# Shaping a minibinder against an Arc family protein

The target is an Arc family DNA-binding protein from an unclassified Mesorhizobium, and its sequence may represent a single domain. The site is a mostly helical surface near the C-terminus, where hydrophobic side chains lie among charged ones.

Target: MAPKQNTHPSQPKRLRHNFNMTPELKDRLAESRKKSGNTMNGEIHARLDASYDDSVQRIAALIWPLMQKLDQADREKFADLVAAMAKARS

Starting binder, 88 residues: SEEEIRDKVADVLASIFRIYFRKLPERLKKVRRESAGASPSEYRKNLNKAYVELLEETKDETLEEYEGEISDEVKEEVKEVMEEFIKQ

The predicted pose of the binder on its target:
Amino acid sequence: MAPKQNTHPSQPKRLRHNFNMTPELKDRLAESRKKSGNTMNGEIHARLDASYDDSVQRIAALIWPLMQKLDQADREKFADLVAAMAKARS
Amino acid sequence: SEEEIRDKVADVLASIFRIYFRKLPERLKKVRRESAGASPSEYRKNLNKAYVELLEETKDETLEEYEGEISDEVKEEVKEVMEEFIKQ
Repeated sequence: MAPKQNTHPSQPKRLRHNFNMTPELKDRLAESRKKSGNTMNGEIHARLDASYDDSVQRIAALIWPLMQKLDQADREKFADLVAAMAKARS
Repeated sequence: SEEEIRDKVADVLASIFRIYFRKLPERLKKVRRESAGASPSEYRKNLNKAYVELLEETKDETLEEYEGEISDEVKEEVKEVMEEFIKQ
């Protein structure tokens, strides 16, 4: 049995917008848009949940086999490259 | 099969990055020389450009070396993965 507090706002981190698991979908949408004027929404809707998940999952599935083909030194360089590109882009 | 395609894509990607990492230090030295006196902001732009340009060049060169050894499906998938990676 999930904790009853697994319901909404009274649940700190656990209710952190687990869309699939929480009926909070409406809740958060209705509230965050009304309250935050959609800024909260930018974050929540955050495309980024969906687009991060989809894009990241796709890339991870492709990157995992690549990592298996790289030796340890190149794996480390790959990680450094990713960090460097993110930093240079900001 | 899908597994064979995915494995071959990984082989090609690994070749691309191995060559890229071999070339990257010299390219970065060039960026430093050419960015003497640049502001930090300009230097970062030059770095980002260099990372992306070298990766694109290496991808193209590697795919050319694989000409005839990989299917069009593998080739297009490698391009797609590289495009998504660069967009990050």

All structures and binding outcomes here were computed, and none was measured. Each design was made by applying swaps to the best design so far.

## Helix 3 and its neighbors at the interface

The first design combined V74T/V81I in binder helix 3. V74 had no lasting target contact, while V81 rested against target L62. The predicted binding outlook was negative. No reliable bound arrangement emerged, so contacts could not explain the loss, and the starting binder was kept.

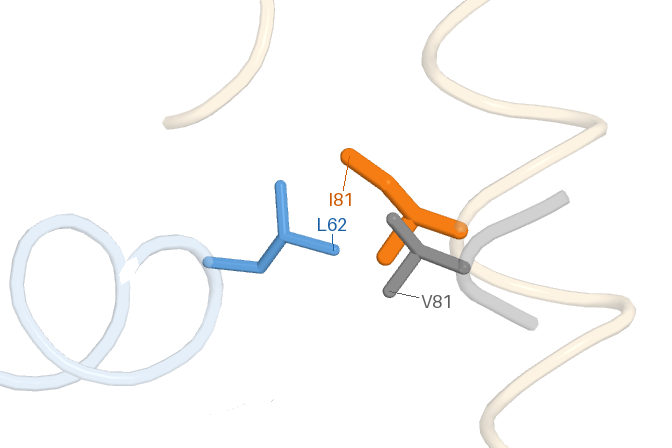
V81I beside target L62, with the old side chain in gray, the new one in orange and target residues in blue. In every panel, a dashed line is a polar contact in that particular model; some don't hold up in repeat predictions, and the text doesn't count them.

Y20R/F85Y changed two aromatic residues: Y20 in helix 1 touched target L81, and F85 in helix 3 lay against target F78, L81, V82 and M85. Carrying both swaps, the binder was predicted to bind less well, and its placement was uncertain. Either added polar group may have suited this greasy patch poorly.

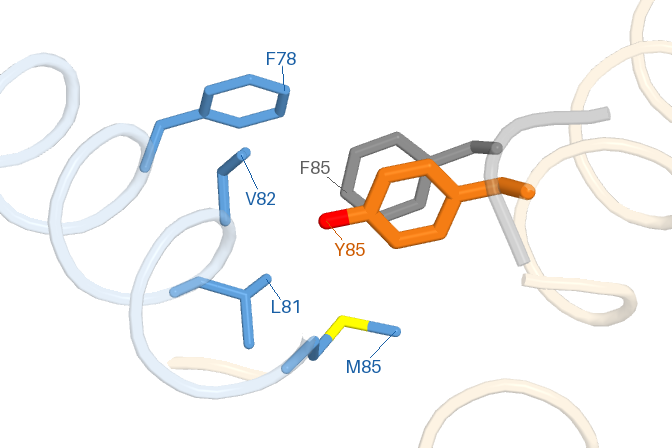
F85Y overlaid on the earlier pose, with target F78, L81, V82 and M85.

E77M/E84A removed two acids from helix 3. E77 had formed a salt bridge with target R58, and E84 had grazed target R58 and I59. The computed verdict was improved binding, and both swaps were carried forward. M77 only brushed target R58 and L62, while A84 settled against target I59. Binder R6 and V9 gained contact with target L62 as V81 lost it. Nonpolar side chains probably suited this area better, though neither swap was tested alone.

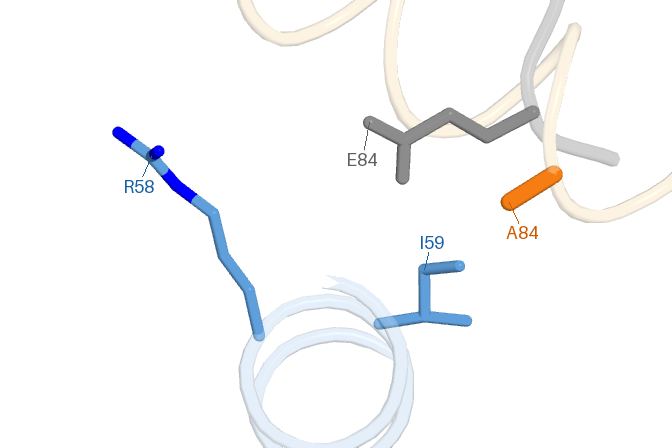
E84A with target R58 and I59.

## The contact face of helix 1

A10M/F17W enlarged two helix 1 residues. A10 sat against target P65 and K69, and F17 against target L66, F78 and L81. The modelled outlook for binding was strongly negative, with no dependable complex. Either larger side chain might have crowded a close fit.

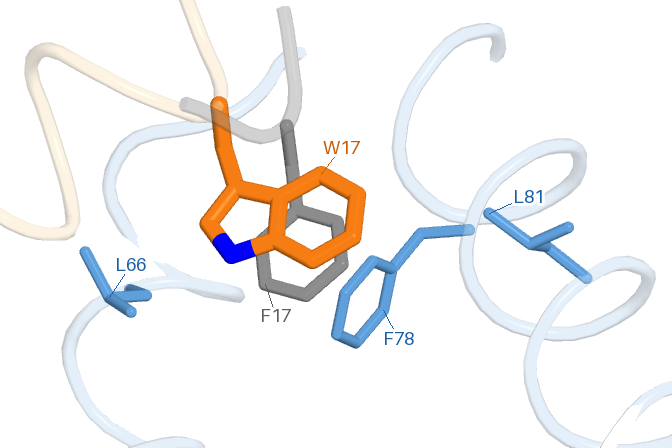
F17W with target L66, F78 and L81.

F17M/N48S replaced the same ring along with N48, a helix 2 residue touching target A88. With this pair, predicted binding fell below that of the best design so far. The binder could not be placed reliably. Flexible methionine may have been a poor substitute for a flat ring, but the shorter serine could also have contributed.

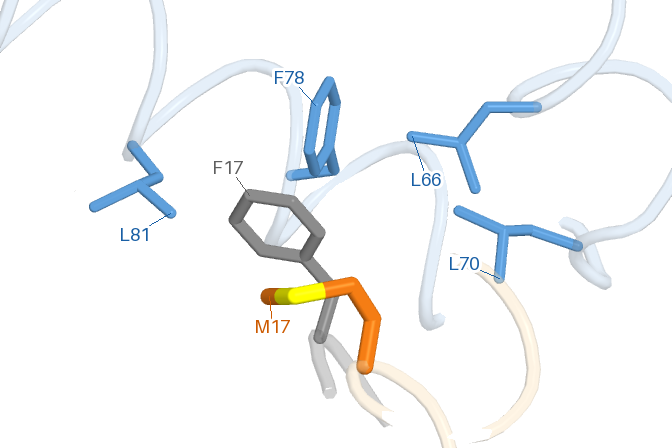
F17M with target L66, L70, F78 and L81.

## The end of helix 3

K87Q changed a residue linked to target R89 by a backbone hydrogen bond. The verdict was essentially unchanged predicted binding, and the swap was not kept. Q87 had no persistent target contact, suggesting that neither that bond nor the lysine's charge mattered much.

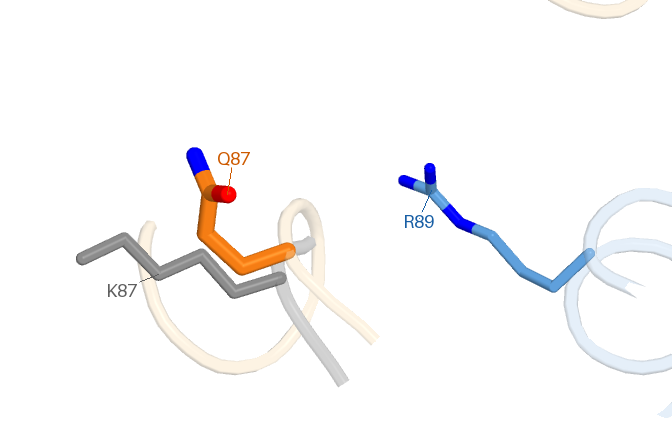
K87Q beside target R89.

F85S, made alone, removed the ring lying against target F78, L81, V82 and M85. Its predicted binding outlook was sharply negative, and no trustworthy pose remained. Small, polar serine presumably could not cover the hydrophobic surface that phenylalanine had buried.

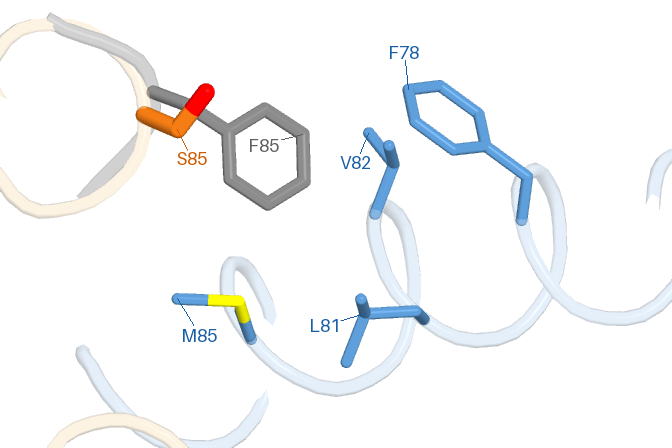
F85S overlaid on the earlier pose, with target F78, L81, V82 and M85.

## Across helices 1 and 3

A10M/F85M put methionine in place of both that ring and the alanine beside target P65 and K69. Carrying these swaps, the binder was expected to bind far less well. Its position on the target was unresolved. Both replacements were nonpolar, so size or shape probably mattered at one or both sites.

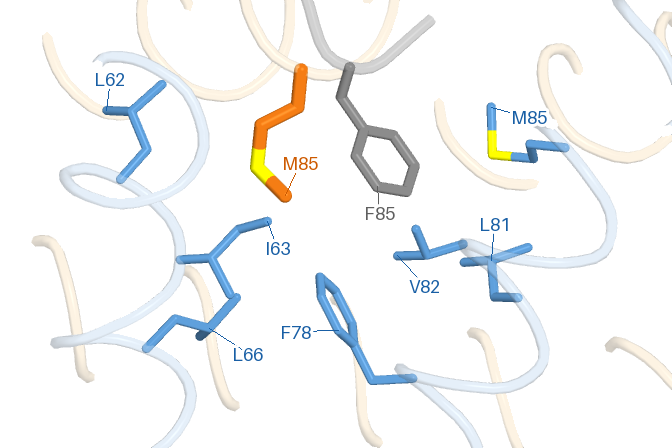
F85M with target L62, I63, L66, F78, L81, V82 and M85.

A10L/F17V enlarged the same alanine while shrinking the residue that met target L66, F78 and L81. The computed verdict was greatly reduced binding, without a credible pose. Leucine may have crowded one spot, valine may have left a gap at the other, or both.

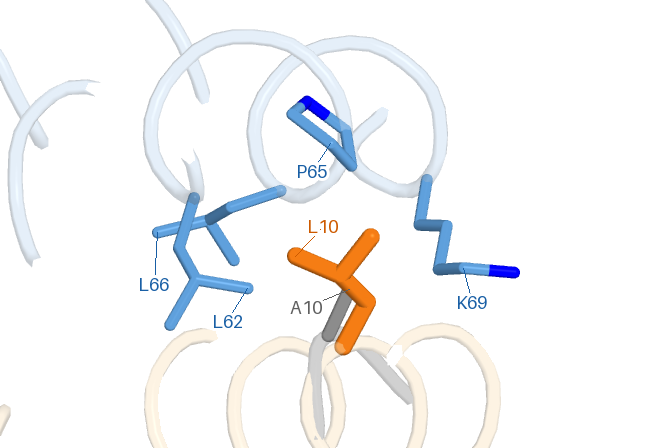
A10L overlaid on the earlier pose, with target L62, P65, L66 and K69.

D11Y/E80Y replaced two salt-bridging acids: D11 in helix 1 paired with target K69, and E80 in helix 3 with target R58. The outlook for predicted binding was strongly negative. No new contacts could be assigned with confidence. Neutral tyrosine cannot form either salt bridge, which suggested that at least one charge pair was valuable, although added bulk was another possible cause.

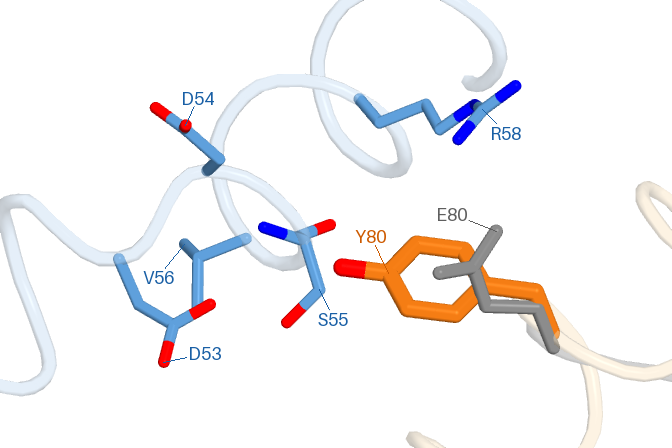
E80Y overlaid on the earlier pose, with target D53, D54, S55, V56 and R58.

F85I/I86L altered neighbors in helix 3. F85 covered the patch around target F78, and I86 made a backbone hydrogen bond to target R89. With these swaps, modelled binding was impaired and the pose became uncertain. Branched isoleucine may have fitted less well than the ring, though its effect could not be separated from the leucine's.

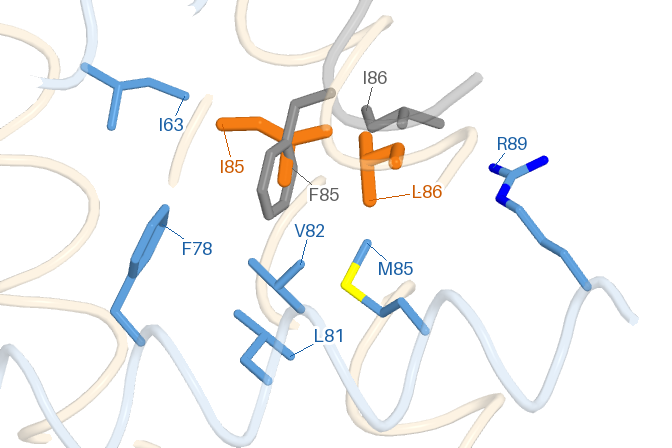
F85I/I86L with target I63, F78, L81, V82, M85 and R89.

V81F enlarged a helix 3 valine that, in the best design so far, touched target I59. The verdict was a large improvement in predicted binding, and the swap was carried forward. F81 kept that contact and also reached target L62, I63 and L66. The ring apparently filled a hydrophobic space that valine was too short to span. Isoleucine, tried earlier alongside V74T, also lacks this reach.

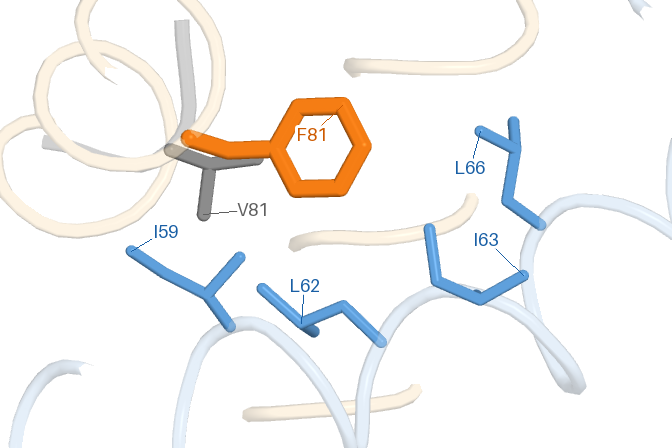
V81F with target I59, L62, I63 and L66.

## Helices 1 and 2

V9K/Y20F changed two helix 1 residues, V9 against target L62 and Y20 against target L81. The computed binding outlook was markedly negative, and the complex was poorly defined. Placing a charge beside the target's leucine was a plausible cost, but losing the tyrosine hydroxyl could not be ruled out.

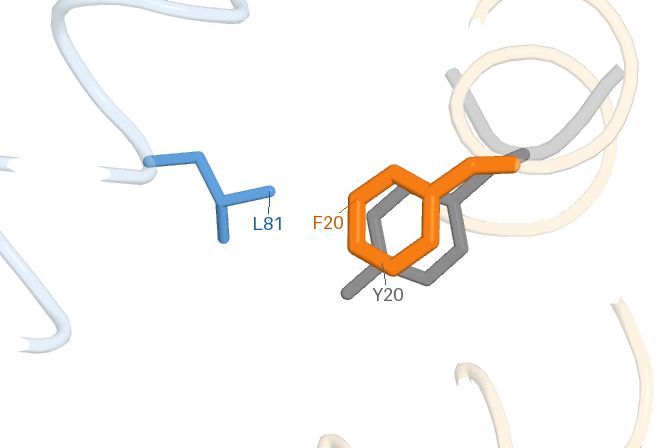
Y20F overlaid on the earlier pose, with target L81.

F17I/K87N replaced the ring touching target L66, F78 and L81, plus a lysine that by now only skimmed target R89. Carrying the pair, the binder had weaker predicted binding than the best design so far. I17 met target L66, L70 and F78 but missed L81, and binder F21 lost contact with target D74. N87 remained marginal, making the loss of the ring the likelier cause.

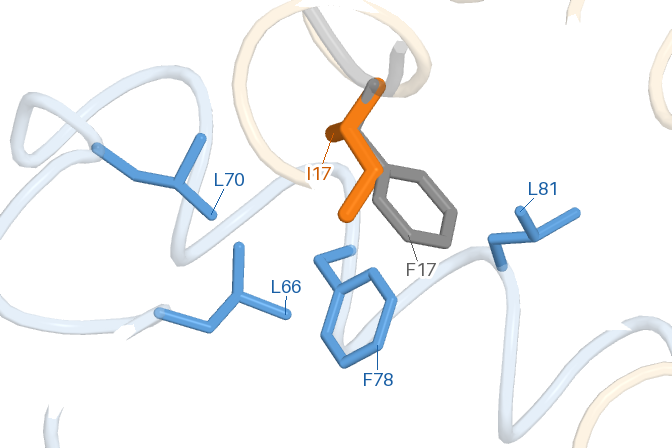
F17I with target L66, L70, F78 and L81.

N48Y/K75R changed N48 in helix 2, then in only glancing contact with target A88, and K75 in helix 3, which had no stable target partner. The modelled verdict was improved binding, and both swaps were kept. Y48 lay against target A88 and R89 and hydrogen-bonded to R89, while binder Y51 and L55 picked up contact with target M85. R75 still did not engage the target. The tyrosine's longer reach therefore seemed the likelier explanation, though no design isolated it.

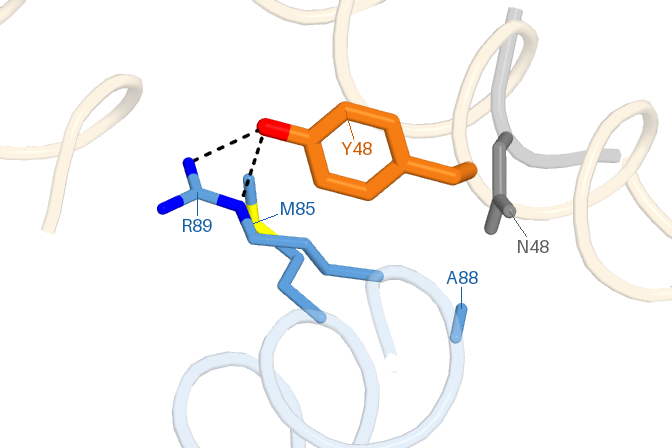
N48Y with target M85, A88 and R89.

## The hydrophobic patch and its rim

F21R replaced a helix 1 ring that contacted target D74, K77, F78 and L81. Its predicted binding outlook was strongly negative. R21 still touched target D74 and K77 and formed a salt bridge with D74, but lost F78 and L81. A charge pair at the rim apparently could not repay the lost hydrophobic burial, perhaps because water competes well for exposed charges.

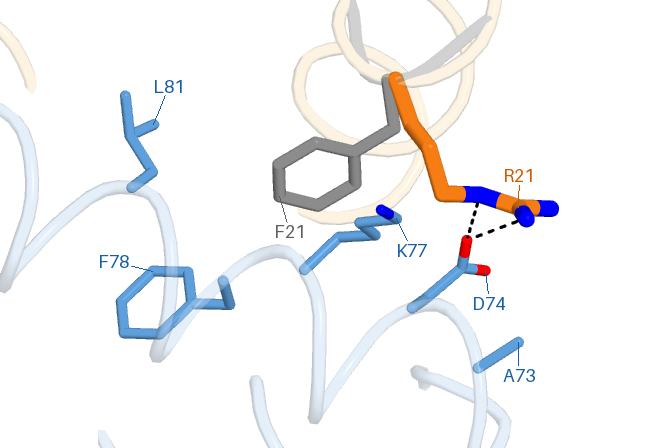
F21R with target A73, D74, K77, F78 and L81.

A14R/F85V changed a helix 1 alanine beside target K69 and the helix 3 ring then resting on target F78, L81 and V82. With both swaps, the binder was severely impaired in computed binding and had no reliable placement. Arginine may have repelled the target's lysine, while valine, like the other replacements at position 85, may have failed to reproduce phenylalanine's fit.

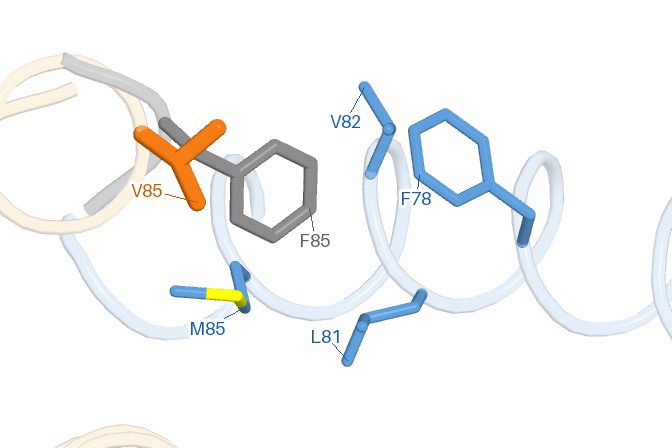
F85V overlaid on the earlier pose, with target F78, L81, V82 and M85.

A10Q/F21H introduced more polar residues where A10 met target P65 and K69, and where F21 met target D74, K77, F78 and L81. The predicted verdict was much weaker binding. No convincing pose showed why, but glutamine could have been too large, or histidine too polar.

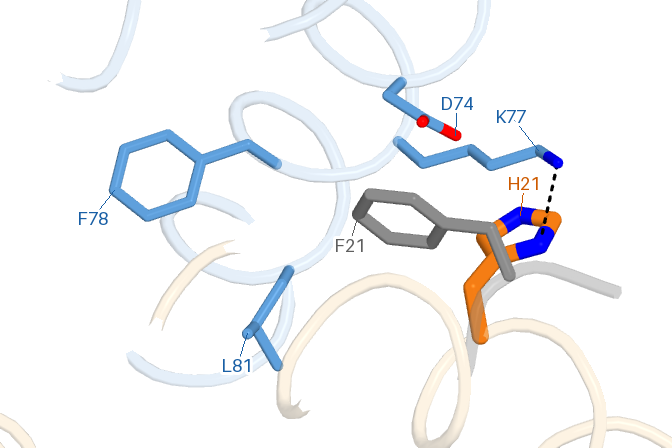
F21H with target D74, K77, F78 and L81.

R33E/F81V reversed a helix 1 charge that had no regular target contact and restored valine where F81 touched target I59, L62, I63 and L66. The modelled binding outlook was negative. E33 stayed out of the interface, and V81 merely grazed target L62. This supported the earlier inference that the ring filled useful space, although the charge reversal might also have contributed.

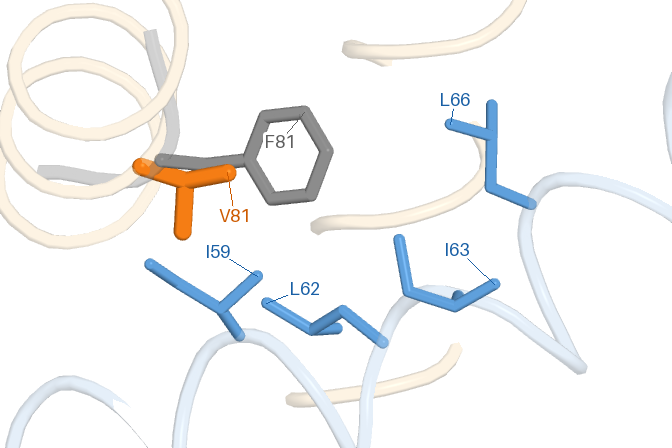
F81V with target I59, L62, I63 and L66.

## The whole interface

The best design overall carried N48Y/K75R/E77M/V81F/E84A. It was predicted to bind far better than the starting binder, with a confidently modelled interface.

Final binder: SEEEIRDKVADVLASIFRIYFRKLPERLKKVRRESAGASPSEYRKNLYKAYVELLEETKDETLEEYEGEISDEVREMVKEFMEAFIKQ

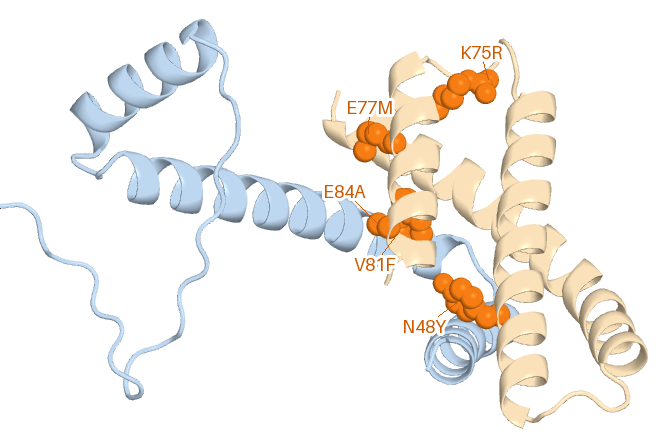
The final complex, with the target in pale blue, the binder in pale orange and side chains that differ from the start as orange spheres.

The predictions favored phenylalanines at binder positions 17, 21, 81 and 85, covering the target's hydrophobic surface from I59 to V82. Single swaps supported this at 21, 81 and 85, whereas the evidence at 17 came only from pairs. Around that core, and also on paired evidence, they favored a small residue at binder position 10, nonpolar ones at 9, 77 and 84, acids at 11 and 80 facing target K69 and R58, and a tyrosine at 48 reaching target R89.

Designs fared worse in the predictions when they replaced a core phenylalanine, even with another hydrophobic residue, enlarged the alanines beside target K69, or gave up both of those acids. The favored approach was to fill available hydrophobic space with a well-fitting side chain, and to add polar contacts only where they cost none of that packing.